# A minibinder along the strand edges of an alcohol dehydrogenase-like domain

The starting design was a 64-residue minibinder that lay against two strands of its target, an alcohol dehydrogenase-like C-terminal domain-containing protein from Aspergillaceae. All structures here were computed, and the binding outcomes were judged from those models rather than measured.

Target sequence: MGHCLKPRNVATDAVKTSYHAATRRAKVKPGQVAFLFDLGGLGFNALQIVLYRGARVIASDVRAELLDQGAQFGVPREDIVPAGKSVCDFVRERRLQGRIDTTLDFVGMHQTFQDAQHIIRRGGKLLCVGTLDEQNRVDMKIGIQKRLKIVF

Starting binder: RGYSASVKAEPGGLLPIRPSFEYYEDYDLYAEIEFEDEKDLEDPEAFAKKVKKQMEESVEKQLQ

Structure prediction before any mutation:
């Protein structure tokens, strides 16, 4: 129990949290492809940071108005999953298998976590930022076969 | 209190993970795990313990 948390944190900041997710945790590099689940506050900030770092964003959200906002801020429409469209189908139809280096999941529900495991490339990194569901179920076969890195 | 994680093997090759960072809401901490050894599929219970240990070590490294 004797662990002492250092008092360097002032307060949770959506921009700072999104920045750390995109940089320290995901380590997104120029030329890489990041798939973002949820373009709410954290996700939209992450979208801007990822684009600024010279990486490609592919985005999914159930809310069409947030998808429109993503497009207005620089995500090509062809990289936006239409509202209601299956993420896995979108990736397959766009020939993106093997092309997604990192997933940033700002929802944290069963379906988004399962989708991330299926769409990510071998050796890719999954970030679990959102916590809507209490558990994240890793498919051991997928995790090992793809040699996944997962960040919670 | 600090970091804790629940990791258990389930039937069907699933590994539910529930991280908890009770005292870490004010910190930018994270647990990182990596999958690379195909032999881990042979003993899911041992694999679950290995994953839990990786998560704990990842957090401890950040606190040093």
């Amino acid at each position: 129990m004797g662990h002492c948390l250092k008092p360097r944190n002032v307060a949770t900041d959506a921009v700072k949290t999104s920045y750390h997710a995109a940089t320290r945790r995901a380590k997104v590099k120029p030329g890489q492809v990041a798939f973002l689940f949820d373009l709410g506050g954290l996700g939209f900030n992450a979208l801007q940071i990822v684009l600024y770092r010279g990486a490609r964003v592919i985005a999914s959200d159930v809310r069409a108005e947030l998808l429109d906002q993503g497009a207005q801020f620089g995500v090509p429409r062809e990289d936006i999953v239409p509202a209601g469209k299956s993420v896995c189908d979108f990736v397959r139809e766009r020939r993106l298998q093997g092309r997604i280096d990192t997933t940033l999941d700002f929802v944290g529900m069963h379906q988004t976590f399962q989708d991330a495991q299926h769409i990510i490339r071998r050796g890719g990194k999954l970030l679990c930022v959102g916590t809507l569901d209490e558990q994240n179920r890793v498919d051991m076969k997928i995790g090992i076969q793809k040699r996944l890195k997962i960040v919670f | 209190r600090g970091y804790s994680a629940s990791v258990k093997a389930e039937p069907g090759g699933l590994l539910p993970i529930r991280p908890s960072f009770e005292y870490y809401e004010d910190y930018d901490l994270y647990a990182e795990i990596e999958f690379e050894d195909e032999k881990d599929l042979e003993d899911p219970e041992a694999f679950a313990k290995k994953v839990k240990k990786q998560m704990e070590e990842s957090v401890e490294k950040q606190l040093q």

In the binder's strand 2, Gly13, Leu15 and Ile17 made backbone hydrogen bonds with target Met140, Val138 and Asn136. In and just after strand 3, binder Ala31, Ile33 and Phe35 did the same with target Phe152, Ile150 and Leu148. The binder's helices covered target Met140, Ile144 and Phe152, while its Asp28 reached target His20, Arg24 and Arg25.

Mutations are always in the binder, and each mutant was compared with its parent, the best design up to that point.

## The paired strands and their loops

The P16S and D43N substitutions greatly enhanced predicted affinity for the target. Pro16, in strand 2, had rested against target Arg137, whereas Ser16 only brushed Gln135, Asn136 and Arg137. Next door, binder Ile17 gained a further backbone hydrogen bond to target Asn136. Proline lacks an amide hydrogen and restricts the backbone, so serine may have let the strand pair more comfortably. Loop position 43 had no lasting target contact either way, although its share cannot be separated out. This mutant became the parent.

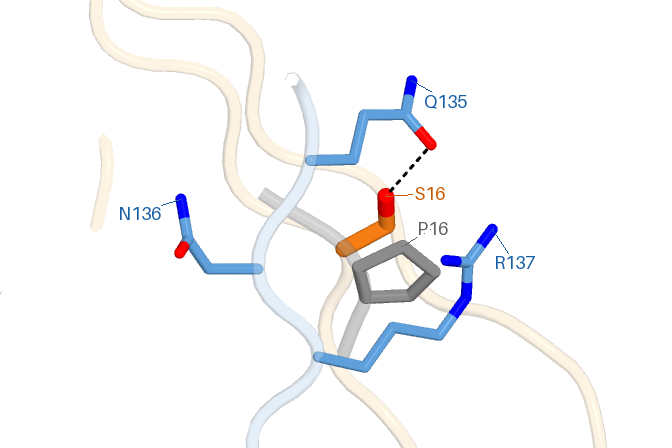
P16S beside target Gln135, Asn136 and Arg137, with the old side chain gray, the new one orange and target residues blue. In every panel, a dashed line is a polar contact in that particular model; the text goes by what most predictions agree on, which may be fewer bonds.

All told, the D26G and F35L mutant was predicted to bind more strongly. Phe35 had spread across target Val138, Gly143, Ile144, Leu148 and Ile150. Leu35 kept to Gly143 and Ile144 and preserved the backbone bond to Leu148. Binder Glu36 gained a salt bridge with target Arg147, while Ile17 lost its extra bond. Loop position 26 went from grazing target Lys16 to grazing Pro7. Leucine may have seated the loop better despite touching less, or glycine may have relaxed the other loop. Both mutations were kept.

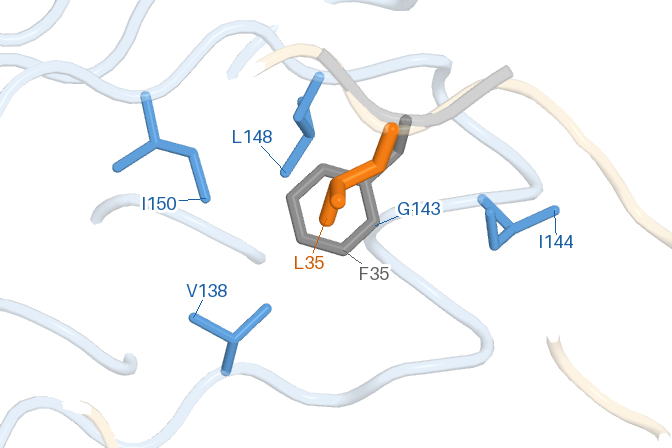
F35L among target Val138, Gly143, Ile144, Leu148 and Ile150.

The predicted affinity conferred by E10G and E32V trailed that of the parent. Glu10, in strand 1, had formed a salt bridge with target Arg137, and glycine left no regular contact. Val32, in strand 3, lay against target Lys149 and Val151 but could not replace the glutamate's salt bridge with Lys125. The links from binder Ser16 to target Gln135 and from Glu36 to Arg147 also disappeared. Removing acids that faced basic target residues was a plausible cost, and the mutant was dropped.

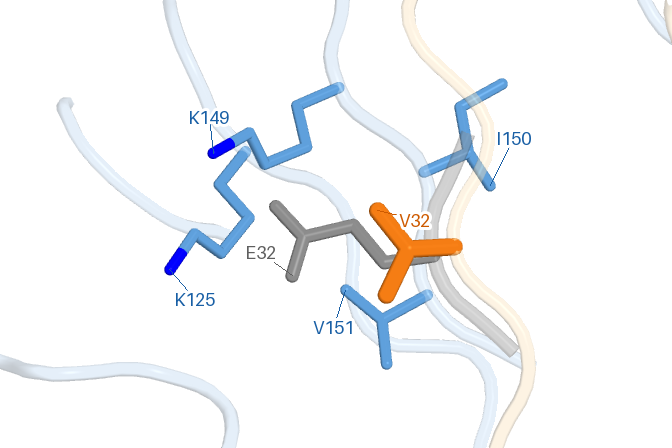
E32V near target Lys125, Lys149, Ile150 and Val151.

I17L, E25Q, Y30W and F47I together seemed to diminish predicted affinity severely. The mutant could not be placed reliably on the target, so only the old contacts offered clues. Ile17 had paired with target Asn136 and touched Phe152, Tyr30 had lain on Arg25 and Val151, and Phe47 had covered Met140 and Ile144. Glu25 had been marginal. Reshaping several fitted side chains at once may have spoiled the surface, but no single one could be blamed. The parent stayed.

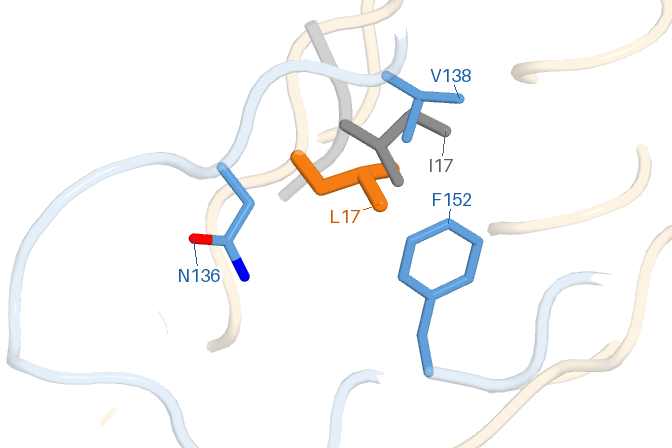
I17L with target Asn136, Val138 and Phe152.

## The binder's N-terminus and helix 2

Following G2K, Y3F, K49E and K53R, modelled binding to the target was enhanced. None of these positions, the first two near the N-terminus and the others in helix 2, held a persistent target contact before or after. Binder Ile17 regained its extra bond to target Asn136, and Glu36 lost its salt bridge with Arg147. The contacts did not explain the gain, though an effect on the binder's own fold was possible. All four were carried into the new parent.

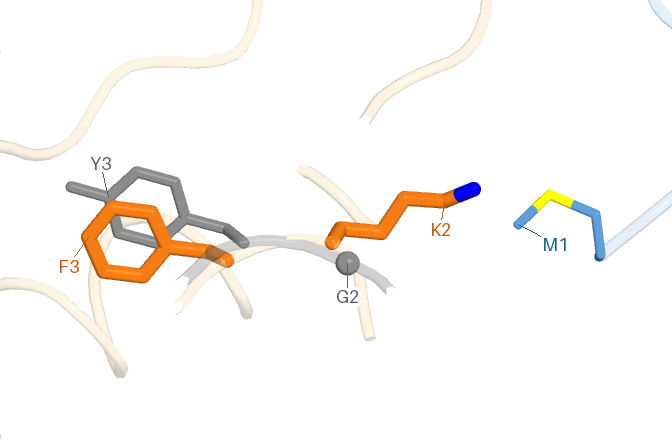
G2K and Y3F, drawn with target Met1.

## Strand 3 and the flanking loops

The E25K, E32N, I33V and L41V substitutions sharply reduced predicted affinity. Val33 kept the backbone bond to target Ile150 and the contact with Phe152, but lost isoleucine's side-chain fit against Ile150. In helix 1, Val41 still reached target Ile144 but no longer Met140. Asn32 only skimmed Ile150 and Val151, where glutamate had rested on Val151. Position 25 stayed clear of the target, while binder Asp28 lost its salt bridge with target Arg25. The shorter side chains probably left the hydrophobic surface underfilled, and the mutant was set aside.

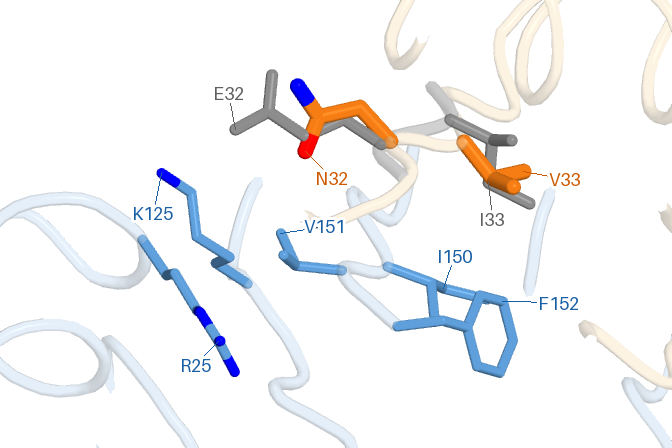
I33V and E32N with target Arg25, Lys125, Ile150, Val151 and Phe152.

All told, the E25A, L29R, L35Y and M55N mutant was expected to bind far more weakly. Its model gave no trustworthy placement, and it was not kept. Leu35 had sat against target Gly143 and Ile144, and Met55, in helix 2, against Phe152. Tyrosine and asparagine would bring polar groups to those greasy spots. Arg29 would also put a positive charge near target Arg25, which Leu29 had grazed, while Glu25 had made no lasting contact. These were possible causes only.

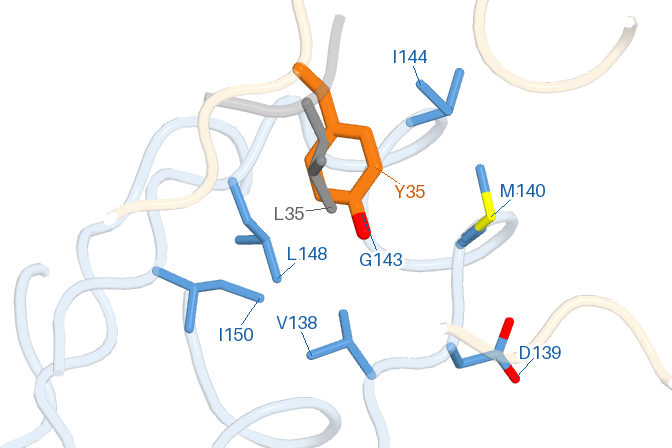
L35Y with target Val138, Met140, Gly143, Ile144, Leu148 and Ile150.

The computed affinity conferred by F21W, G26T, E34D and E38I fell below the parent's. Phe21, in strand 2, had touched target Phe152, but Trp21 instead met His3 and Cys4, hydrogen bonding to the histidine. Thr26 picked up target Leu5, Asp34 kept the contact with Lys149, and Ile38 had less hold on Ile144 than glutamate had. Binder Arg18 lost its salt bridge with target Glu134, and Ile17 its extra bond. The new contacts, including some by binder Glu10, Leu35 and Glu36, apparently did not repay those losses, so the parent stood.

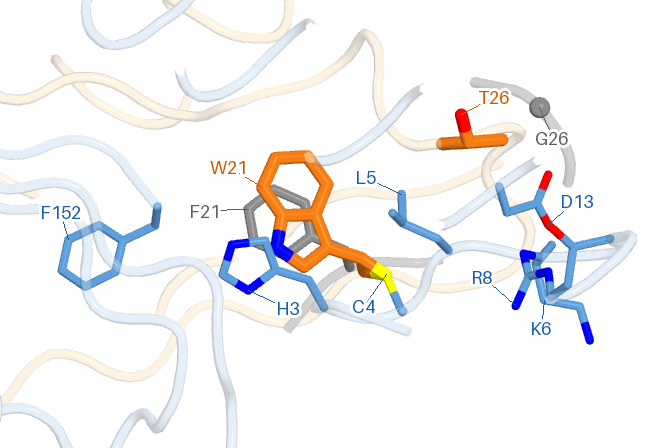
F21W and G26T with target His3, Cys4, Leu5, Lys6, Arg8, Asp13 and Phe152.

## Strands 1 and 2 and the helical face

E22D and K61R seemed to leave predicted affinity intact. Position 22, in strand 2, and position 61, in helix 2, had no sustained contact with the target in either form. Both mutations preserved charge as well, so there was little for the interface to register. Neither was adopted.

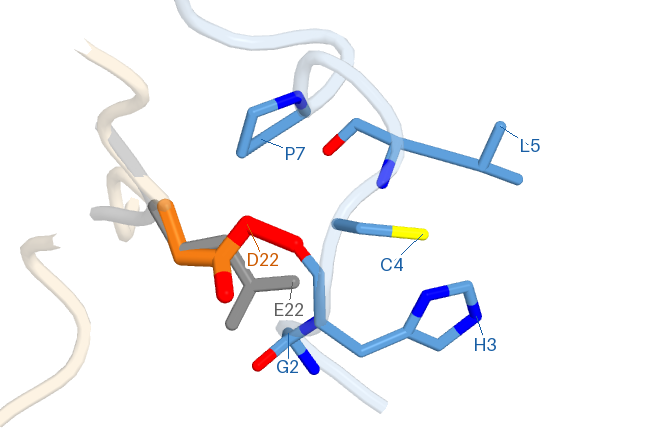
E22D with target Gly2, His3, Cys4, Leu5 and Pro7.

Following K8E and S20N, modelled binding was essentially unaltered. Both strand positions stayed off the target, which probably explains why even a charge reversal was tolerated. Binder Ile17 lost its extra bond to target Asn136 at no evident cost, a warning against reading much into that bond alone. The parent was retained.

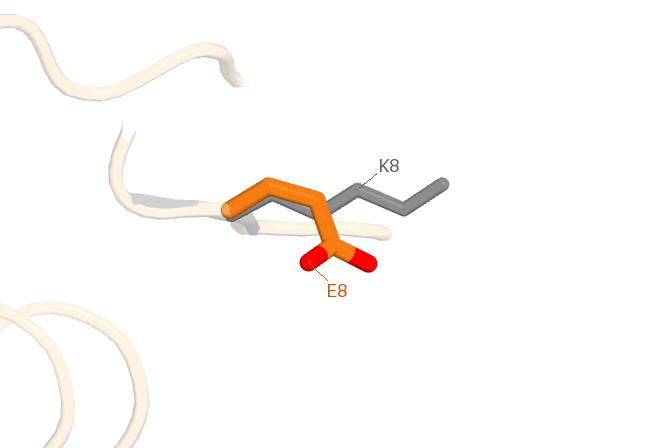
K8E, with no target residue near enough to draw.

The L15F and F47A substitutions reduced predicted affinity. Phe15 kept leucine's backbone bond to target Val138 and its contact with Met140. Ala47, however, lost the aromatic ring's coverage of Met140 and Ile144. Binder Pro44 also came off Met140 and Ile17 lost its extra bond, although Leu35 now reached Met140 and Ile17 reached Val138. A gap left by alanine was the likelier cause, but crowding by Phe15 could not be excluded. The mutant was discarded.

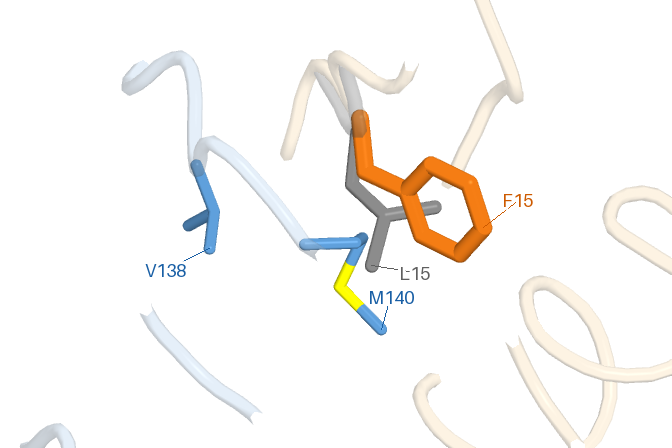
L15F beside target Val138 and Met140.

All told, the I17M, R18L, E25K and E32F mutant was predicted to bind much more weakly. No dependable binding arrangement emerged, and the parent stayed. Ile17 had joined target Asn136 and Phe152, and methionine lacks its strand-favoring β-branch. Leu18 could not reproduce arginine's salt bridge with target Glu134. Phe32 put a bulky ring where glutamate had touched Val151, while Glu25 had no regular contact to lose. Any of the strand changes might have disrupted pairing.

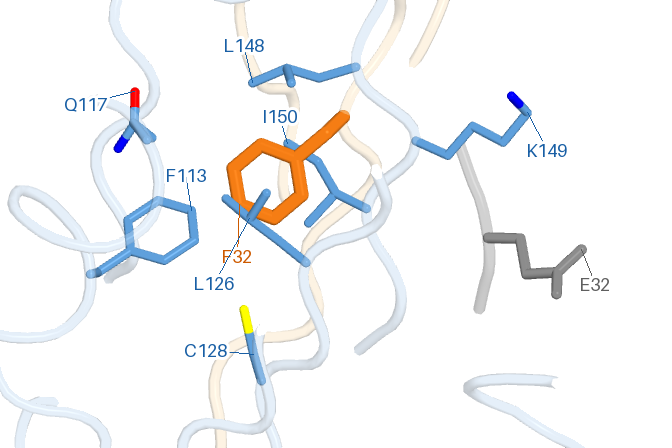
E32F, with the mutant laid onto the parent's pose, and target Phe113, Gln117, Leu126, Cys128, Leu148, Lys149 and Ile150.

The predicted affinity conferred by A5P and S20N roughly equalled the parent's. Neither position engaged the target before or after. Proline often disturbs a strand, but this spot in strand 1 appeared to accommodate it. The pair was not carried forward.

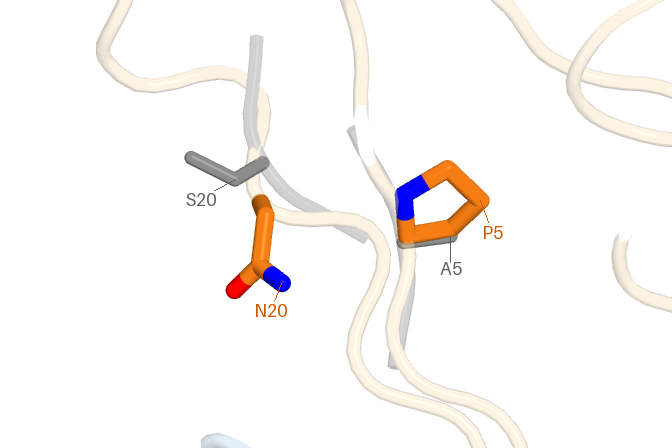
A5P and S20N, with no target residue within drawing range.

S20N and Y23D seemed to leave modelled affinity where it was. Loop residue Tyr23 had no enduring target contact, and neither did the aspartate or either residue at position 20. Binder Asp28 lost its hydrogen bond to target His20 and Ile17 lost its extra bond, suggesting that neither was essential. The parent was unchanged.

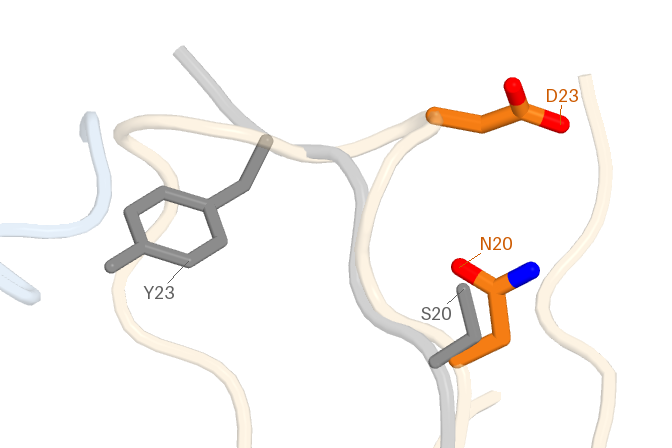
S20N and Y23D, with no target residue close enough to show.

Following A5P and E22D, predicted binding was about the same. Each had already appeared in a neutral mutant, and again neither position settled against the target. They were left out.

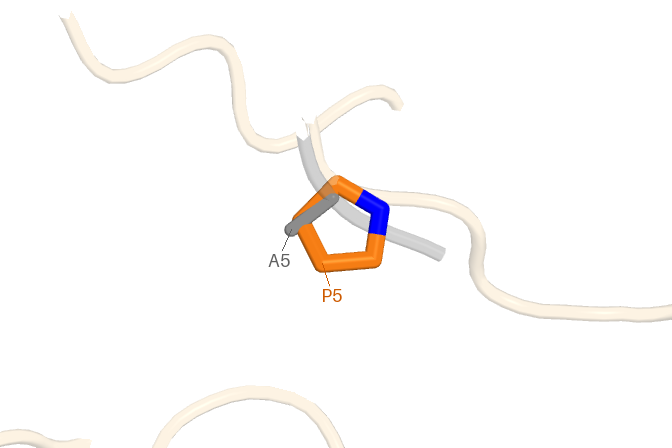
A5P, with no nearby target residue to draw.

## Positions 33 and 35 and the binder's outer surface

The I33A and L35V substitutions greatly reduced predicted affinity. Ala33 kept its backbone bond to target Ile150 but lost the side-chain contacts with Ile150 and Phe152. Val35 retained leucine's partners, and binder Asp28 lost its salt bridge with target Arg25. This pointed mainly to position 33 and suggested that backbone pairing needed hydrophobic bulk behind it. The mutant was rejected.

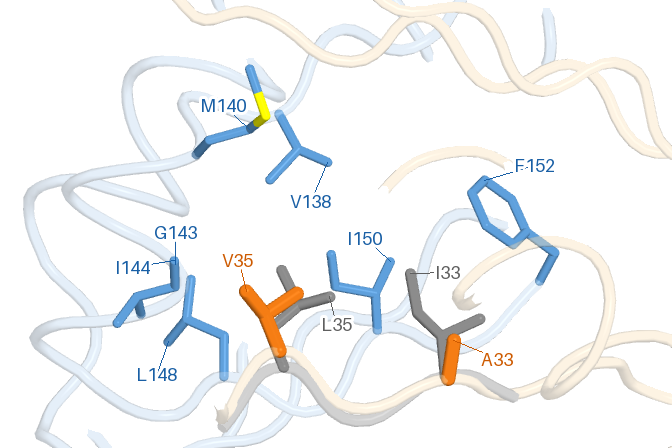
L35V and I33A with target Val138, Met140, Gly143, Ile144, Leu148, Ile150 and Phe152.

All told, the L29V, I33G, L35M and E36D mutant was expected to bind far less strongly. Gly33 likewise kept only the backbone bond. Met35 reached further than leucine, adding target Val138 and Ile150, but that did not rescue the mutant. Val29 still grazed target Arg25, Asp36 lost a faint touch on Arg147, and binder Arg18 lay less closely against target Glu134. Every mutant that shrank Ile33 fared much worse, though always alongside other mutations. The parent was kept.

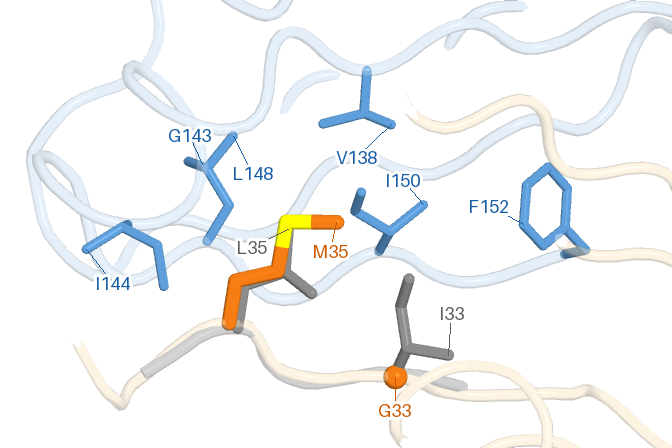
L35M and I33G with target Val138, Gly143, Ile144, Leu148, Ile150 and Phe152.

The computed affinity conferred by S20N and K61R was about level with the parent's. Both positions remained away from the target, and binder Ile17 again shed its extra bond without apparent penalty. Neither mutation was taken up.

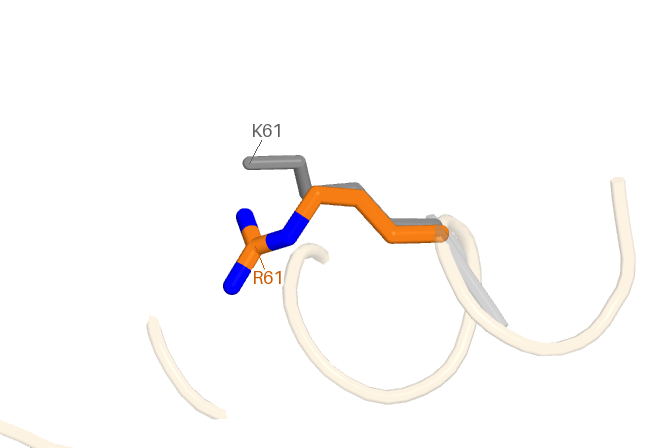
K61R, with no target residue close enough to appear.

## The final complex

The best design overall carried G2K, Y3F, P16S, D26G, F35L, D43N, K49E and K53R. It was predicted to bind far better than the starting design, with a confidently modelled interface.

Final binder: RKFSASVKAEPGGLLSIRPSFEYYEGYDLYAEIELEDEKDLENPEAFAEKVKRQMEESVEKQLQ

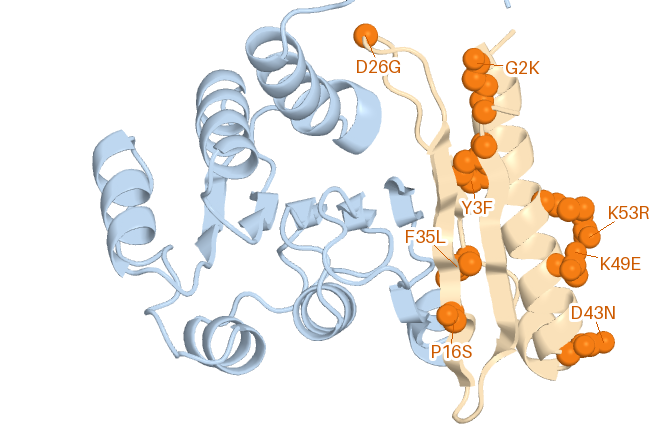
The final complex, with the target pale blue, the binder pale orange and side chains that differ from the start as orange spheres.

## What this target wants

The predictions favor a binder that pairs with both target strands, through binder positions 13, 15 and 17 on one side and 31, 33 and 35 on the other. Serine at 16, able to hydrogen bond to target Gln135, and leucine at 35 each came with a predicted gain, although neither was tested alone.

They also favor well-filled hydrophobic contacts. Ile33 against target Ile150 and Phe152 has the most consistent support. Binder Ile17, Pro19, Phe21 and Met55 surround Phe152, while Leu15, Leu41, Pro44 and Phe47 cover the patch formed by target Met140 and Ile144. At the rim, the models favor complementary charges, with binder Glu10 facing target Arg137, Arg18 facing Glu134 and Asp28 facing Arg25.

The changes to avoid, on these predictions, are shrinking positions 33, 41 or 47, adding polar groups to the hydrophobic patches and stripping the rim charges, with the caveat that all came in combinations. Binder positions 5, 8, 20, 22, 23 and 61 tolerated the substitutions tried but offered no predicted gain.